Mutating an antibody Fv against a ribosome-associated protein

The target was a ribosome-associated protein, possibly just one domain of it. Its site was a helical surface mixing aromatic and aliphatic side chains with many charged ones.

Target sequence: MSKKVVKDVLDEMTKEDLVAWIRSHHFSRPKRSEVLYLRWERQSAEVLEEMQKENRALDGVDFKERDRLAVRFNESKDPEEKLRLINLIEPYDKAMSGHIKRSQAIDRKSKKVDALYEQIDVERQKESGRRSA

Starting heavy and light variable domains: VH: EVQLVESGGGLVKPGGSLKLSCAASGFTLSPNRDSWVRQTPEKRLEWVATISWFGTIIYYPDSVKGRFTISRDNAKNSLYLQMSSLRSEDTAMYYCARDVYNREYGEFFEYWGQGTSVTVSS VL: EIVLTQSPALMAASPGEKVTITCSVSLSVSNAYLFWYQQKSETSPKPWIYGASNLYSGVPVRFSGSGSGTSYSLTISSMEAEDAATYYCQQRYNDPWTFGGGTKLEIK

All structures and effects here were computed, not measured by experiment. Antibody residues carry H: for the heavy chain or L: for the light, and unprefixed residues are the target's. Numbering is sequential along each chain. Each mutant was built on, and compared with, the best design so far, called the working design.

The first mutant changed H:tyrosine 101 to phenylalanine in CDR-H3, where the ring lay against Tyr37 and Ile120. The predicted verdict was reduced binding. The mutant could not be placed reliably on the target. Only a hydroxyl had been removed, so a polar tip may have mattered, although it had shown no hydrogen bond to the target.

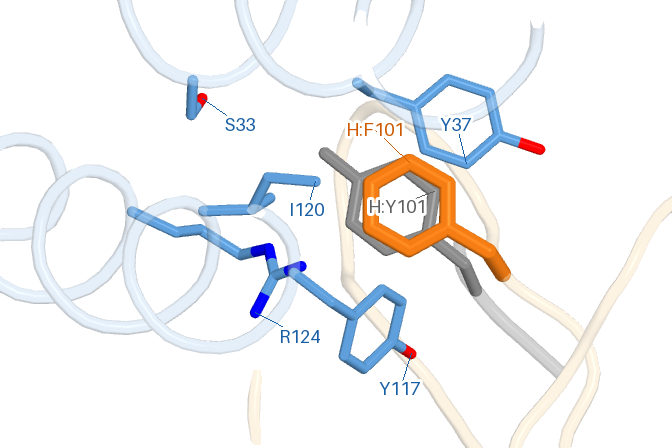
H:tyrosine 101 to phenylalanine near Tyr37 and Ile120, with the old side chain gray, the new one orange and target residues blue. Each close-up shows one of several predicted models, with close polar atoms joined by dashes; some don't hold up in repeat predictions, and the text doesn't count them.

Next came H:arginine 33 to lysine, H:serine 52 to threonine and H:phenylalanine 54 to serine together. The arginine touched Tyr117 and paired with Glu118, the serine hydrogen-bonded to Asp114, and the phenylalanine nestled among Ser44, Val47, Met51, Ser110, Val113 and Asp114. Predicted binding dropped, and no dependable complex emerged. Removing the ring from that partly hydrophobic pocket was a likely cost, but the three effects could not be separated.

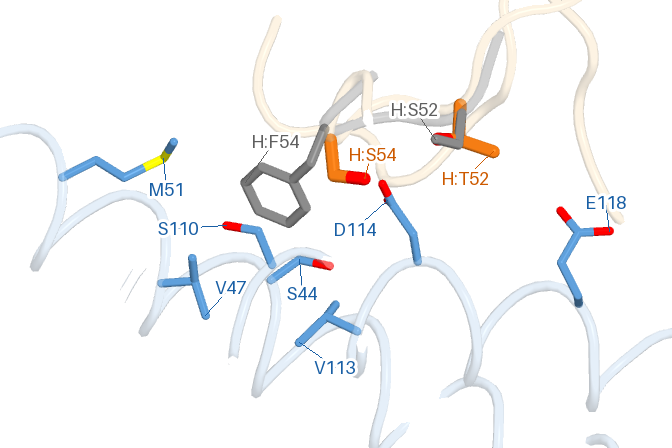
H:phenylalanine 54 to serine and H:serine 52 to threonine, overlaid on the earlier pose near Val47, Met51 and Asp114.

In CDR-H2, H:tyrosine 59 to phenylalanine altered a residue that leaned on Glu118 and hydrogen-bonded to it. The result was a looser predicted binder than the working design. Its position on the target was uncertain, but phenylalanine lacks the hydroxyl that a carboxylate can accept a bond from, which probably explained the loss.

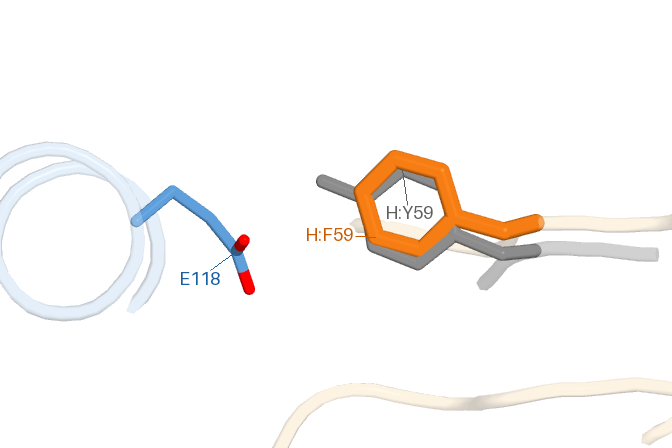
H:tyrosine 59 to phenylalanine beside Glu118.

Another mutant combined H:serine 52 to glycine, L:tyrosine 33 to threonine and L:tyrosine 93 to phenylalanine. H:Ser52 bonded to Asp114, L:Tyr33 lay along Arg124 and Gln125 while bonding to Asp121 and the Gln125 backbone, and L:Tyr93 grazed Gln125. This variant was expected to bind more weakly, and its placement was unresolved. Several hydrogen bonds were at stake, so no single mutation could be blamed.

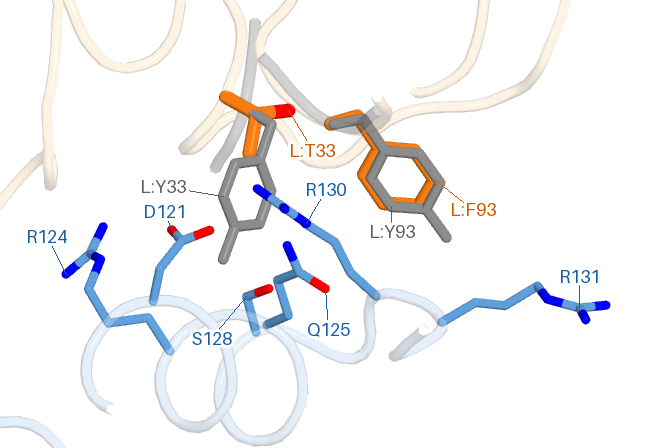
L:tyrosine 33 to threonine and L:tyrosine 93 to phenylalanine near Asp121, Arg124 and Gln125.

H:arginine 33 to serine then tested the CDR-H1 residue that rested on Tyr117 and formed a salt bridge with Glu118. The modelled interface was plausibly less stable, with no trustworthy arrangement of the partners. Serine presumably lacked both the reach and the positive charge to engage this acidic stretch.

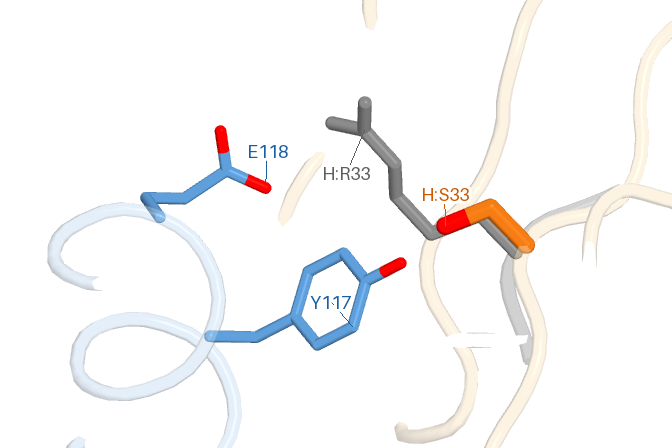
H:arginine 33 to serine, overlaid on the earlier pose beside Tyr117 and Glu118.

H:glycine 106 to proline changed a CDR-H3 residue that only brushed Arg124. With this mutation, the prediction was that binding would probably improve, and it became the working design. The proline pressed against Arg124, which also gained a hydrogen bond from the H:Asn102 backbone and a salt bridge with H:Glu107. H:Tyr101 left Ile120, and H:Glu107 no longer lay against Tyr117. Proline restricts the backbone, so it may have held the loop in a shape suited to Arg124.

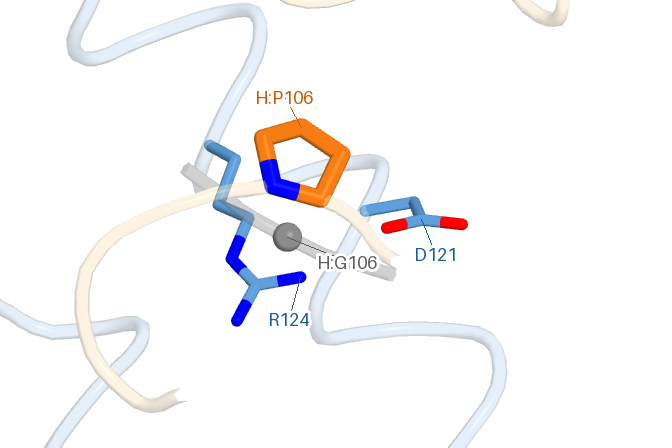
H:glycine 106 to proline near Asp121 and Arg124.

In CDR-L1, L:tyrosine 33 to arginine replaced a ring that now rested on Gln125. The computed verdict was greatly reduced binding. No reliable complex was found. A flexible cation probably substituted poorly for a flat ring, and nearby Arg124 may have repelled it.

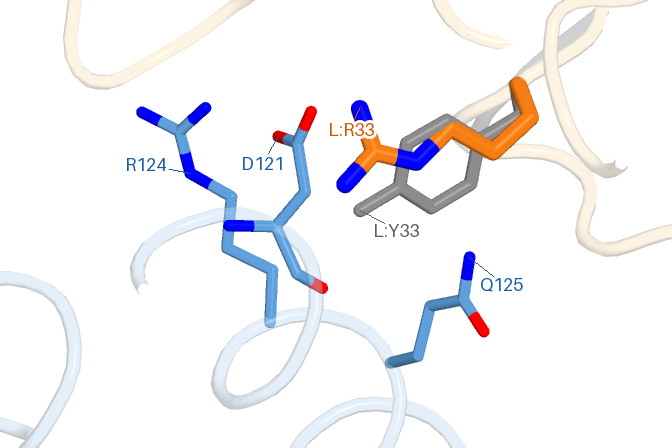
L:tyrosine 33 to arginine, overlaid on the earlier pose near Asp121, Arg124 and Gln125.

H:asparagine 32 to proline altered a CDR-H1 residue with no consistent target contact. Predicted binding rose, and the mutation was carried forward. The proline met Tyr117, H:Ser30 reached Trp40, and H:Trp53 settled against Trp40 and Leu48. In exchange, H:Pro31 left Trp40, H:Tyr59 eased away from Glu118, and L:Tyr93 lost a backbone bond to Gln125. Proline rings sit well against aromatics, and this one may also have reorganized its neighbors.

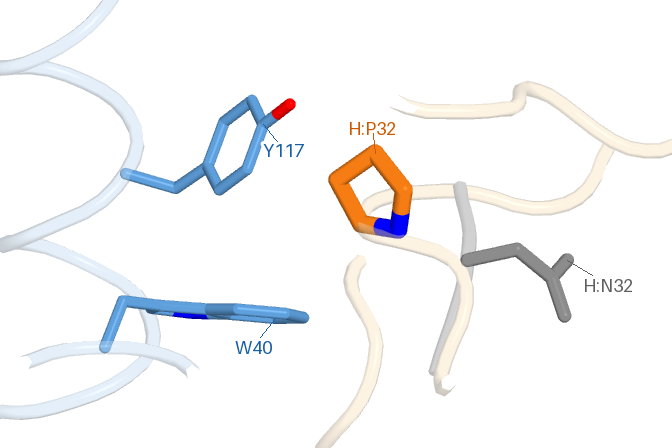
H:asparagine 32 to proline near Trp40 and Tyr117.

L:tyrosine 33 to tryptophan returned to the ring lying on Gln125. This mutant was predicted to bind about as tightly as the working design and was not kept. The indole covered both Arg124 and Gln125, while H:Tyr59 regained its fit against Glu118 and H:Ser30 left Trp40. Taken with the arginine mutant, this suggested a preference for an aromatic face, with no benefit from a larger one.

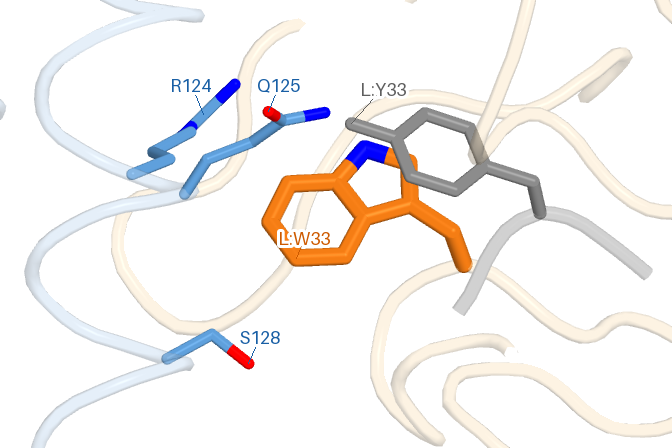
L:tyrosine 33 to tryptophan near Arg124, Gln125 and Ser128.

The next mutant joined H:proline 32 to asparagine, H:tyrosine 105 to phenylalanine and H:proline 106 to glycine. H:Pro32 touched Tyr117, the H:Tyr105 backbone bonded to Arg124, and H:Pro106 by now only skimmed Arg124. Much weaker binding was expected of this variant. The asparagine made no lasting contact, the other two positions merely grazed Arg124, H:Ser30 and H:Trp53 left Trp40, and H:Arg33 switched its salt bridge from Asp121 to Glu118. Undoing both prolines was the likely cause, though the phenylalanine may have contributed.

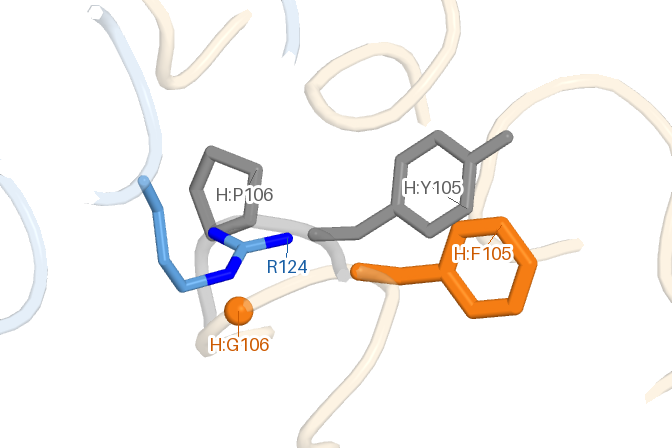
H:tyrosine 105 to phenylalanine and H:proline 106 to glycine beside Arg124.

H:threonine 56 to serine trimmed a CDR-H2 residue that touched Ser110 and Lys111 and bonded to Asp114 through both backbone and side chain. The modelled interface was plausibly as stable as before, and threonine stayed. Serine lost the Ser110 contact but kept Lys111 and both bonds, suggesting that the methyl group added little.

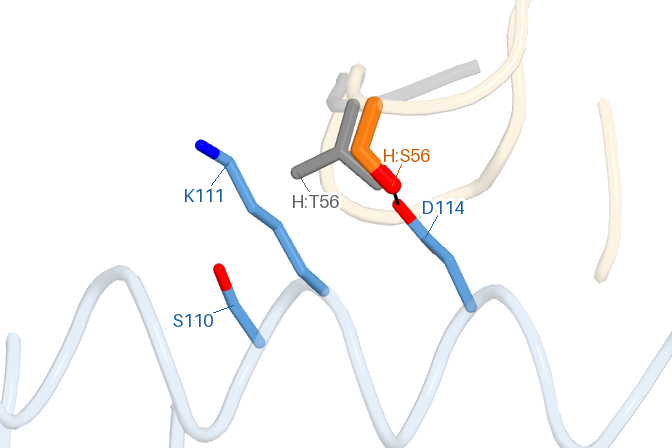
H:threonine 56 to serine near Ser110, Lys111 and Asp114.

H:glutamate 107 to glycine removed a side chain that lay against Tyr117, hydrogen-bonded to it and paired with Arg124, while sitting near the like-charged Asp121. Binding, by prediction, would be severely compromised. The mutant could not be positioned with confidence. The two polar links apparently outweighed any repulsion from Asp121, and glycine may also have loosened the loop.

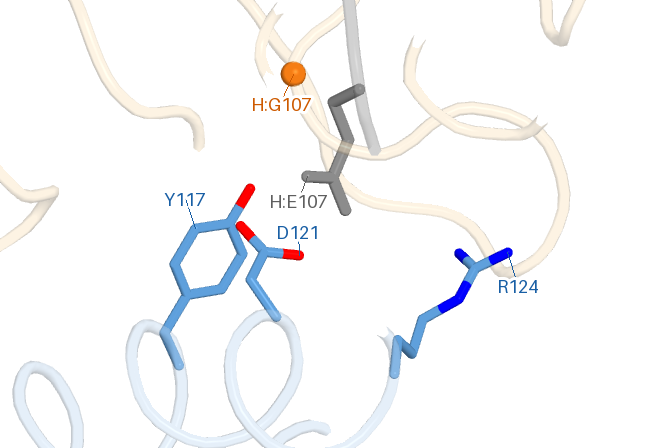
H:glutamate 107 to glycine near Tyr117, Asp121 and Arg124.

H:proline 32 to lysine exchanged the ring that rested on Tyr117 for a long, charged chain. The predicted verdict was reduced binding. Lysine found no stable partner, and the antibody moved on the target. H:Ser30 and H:Trp53 lost Trp40, H:Pro31 returned to it, and H:Arg33 again swapped Asp121 for Glu118. These shifts echoed those seen with asparagine, supporting the idea that proline shaped the loop.

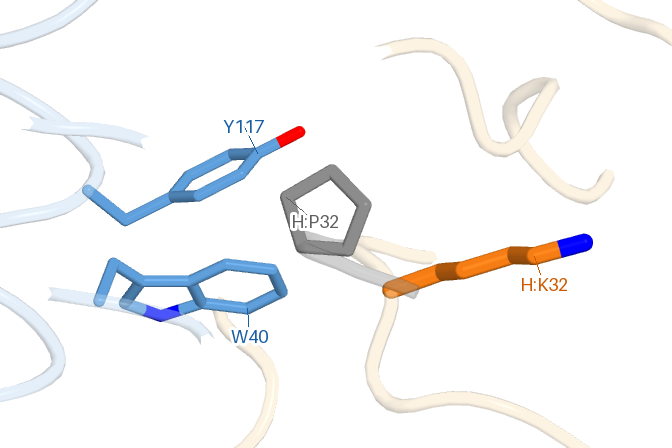
H:proline 32 to lysine near Trp40 and Tyr117.

H:tryptophan 53 to leucine, H:tyrosine 101 to arginine and L:alanine 32 to leucine were then made together. The tryptophan contacted Trp40 and Leu48, the tyrosine touched Tyr37 and Tyr117, and the alanine had no regular partner. Computed binding rose, and all three entered the working design. H:Arg101 lay against Trp40 and formed a salt bridge with Glu41, whereas H:Leu53 only brushed Trp40, Ser44, Leu48 and Asp114, and L:Leu32 grazed Ser128. H:Pro32 took over Trp40 from H:Ser30, H:Arg33 moved from Asp121 to Glu118, and H:Arg103 lost its salt bridge with Glu34. Arginine suits an aromatic ring beside an acid and has the polar tip that phenylalanine lacked, but its share of the gain was never isolated.

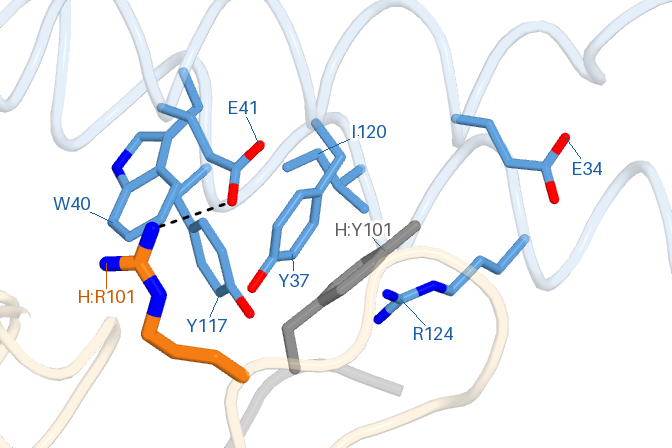
H:tyrosine 101 to arginine near Tyr37, Trp40 and Glu41.

H:glutamate 107 to tyrosine put a ring in place of the carboxylate linking Tyr117 and Arg124. The outcome was a far looser predicted binder. The tyrosine held no consistent contact, the antibody shifted, and the H:Tyr105 backbone lost its bond to Arg124. Since glycine had also fared badly, the position seemed to need the acid more than bulk.

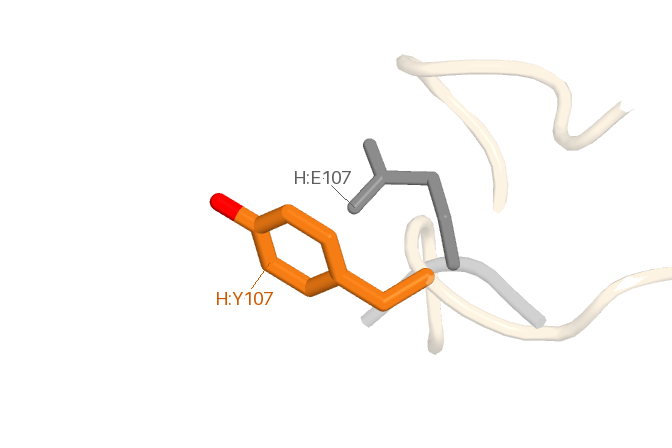
H:glutamate 107 to tyrosine, with the earlier binder superposed on the mutant's pose.

Another combination was H:proline 31 to alanine, H:leucine 53 to tyrosine and L:serine 30 to aspartate. All three old residues made only glancing contacts, the proline with Trp40, the leucine around Trp40 and Leu48, and the serine with Ser128. Binding was expected to be on par with the working design, which was retained. H:Tyr53 settled against Trp40 and Ser44, and L:Asp30 hydrogen-bonded to Ser128. H:Ala31 made no firm contact, H:Phe54 lost Leu48, and H:Thr56 fitted less closely against Asp114. Gains and losses may have cancelled.

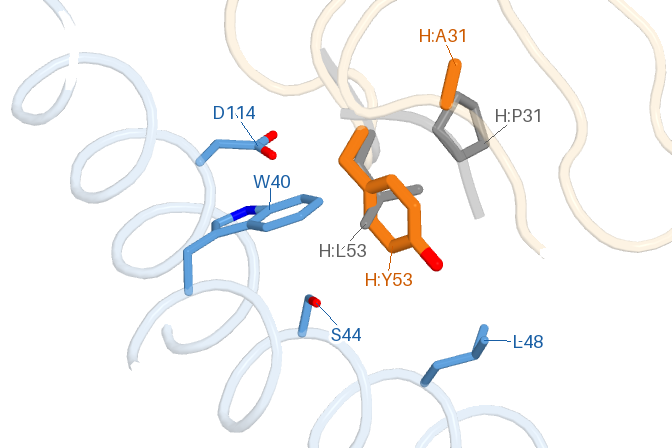
H:leucine 53 to tyrosine and H:proline 31 to alanine near Trp40, Ser44 and Leu48.

H:asparagine 102 to serine changed a residue whose backbone hydrogen-bonded to Tyr37 and Arg124. The predicted interface was plausibly as stable as before, and asparagine stayed. Serine kept both bonds, presumably because they depended on main-chain atoms.

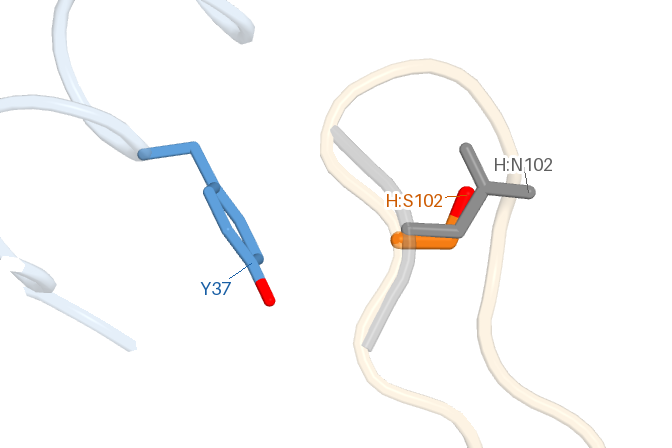
H:asparagine 102 to serine beside Tyr37.

The best design overall carried H:Pro32, H:Leu53, H:Arg101, H:Pro106 and L:Leu32. It was predicted to bind far better than the start, although its modelled interface was only moderately certain.

Final sequences: VH: EVQLVESGGGLVKPGGSLKLSCAASGFTLSPPRDSWVRQTPEKRLEWVATISLFGTIIYYPDSVKGRFTISRDNAKNSLYLQMSSLRSEDTAMYYCARDVRNREYPEFFEYWGQGTSVTVSS VL: EIVLTQSPALMAASPGEKVTITCSVSLSVSNLYLFWYQQKSETSPKPWIYGASNLYSGVPVRFSGSGSGTSYSLTISSMEAEDAATYYCQQRYNDPWTFGGGTKLEIK

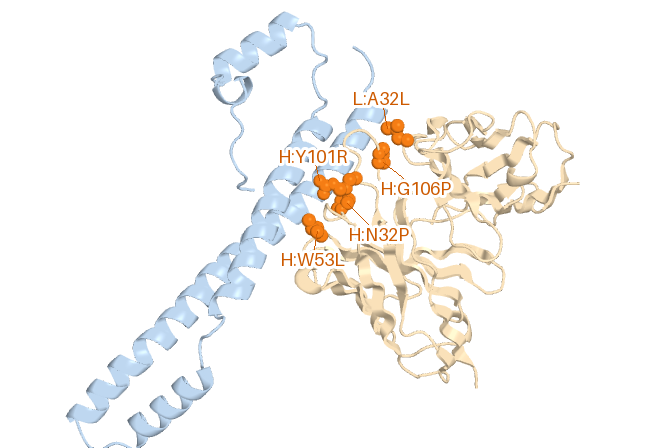
The final complex, with the target pale blue, the binder pale orange and side chains that differ from the start as orange spheres.

For this target, the predictions favored polar partners along the acidic helix: hydroxyls at H:52 and H:56 for Asp114, and H:Arg33 and H:Tyr59 for Glu118. H:Phe54 filled the pocket around Val47, Leu48, Met51 and Val113, although neither it nor H:Ser52 was mutated alone. H:Glu107 linked Tyr117 to Arg124, and an aromatic ring at L:33 covered Gln125. Prolines at H:32 and H:106 were each favored individually, probably for shaping their loops, while arginine at H:101, tested only in combination, complemented Trp40 and Glu41.

Serine was tolerated at H:56 and H:102. The predictions argued most strongly against replacing H:Glu107, putting arginine at L:33 or giving up both prolines. They also disfavored lysine at H:32, serine at H:33, and phenylalanine in place of tyrosine at H:59 or H:101.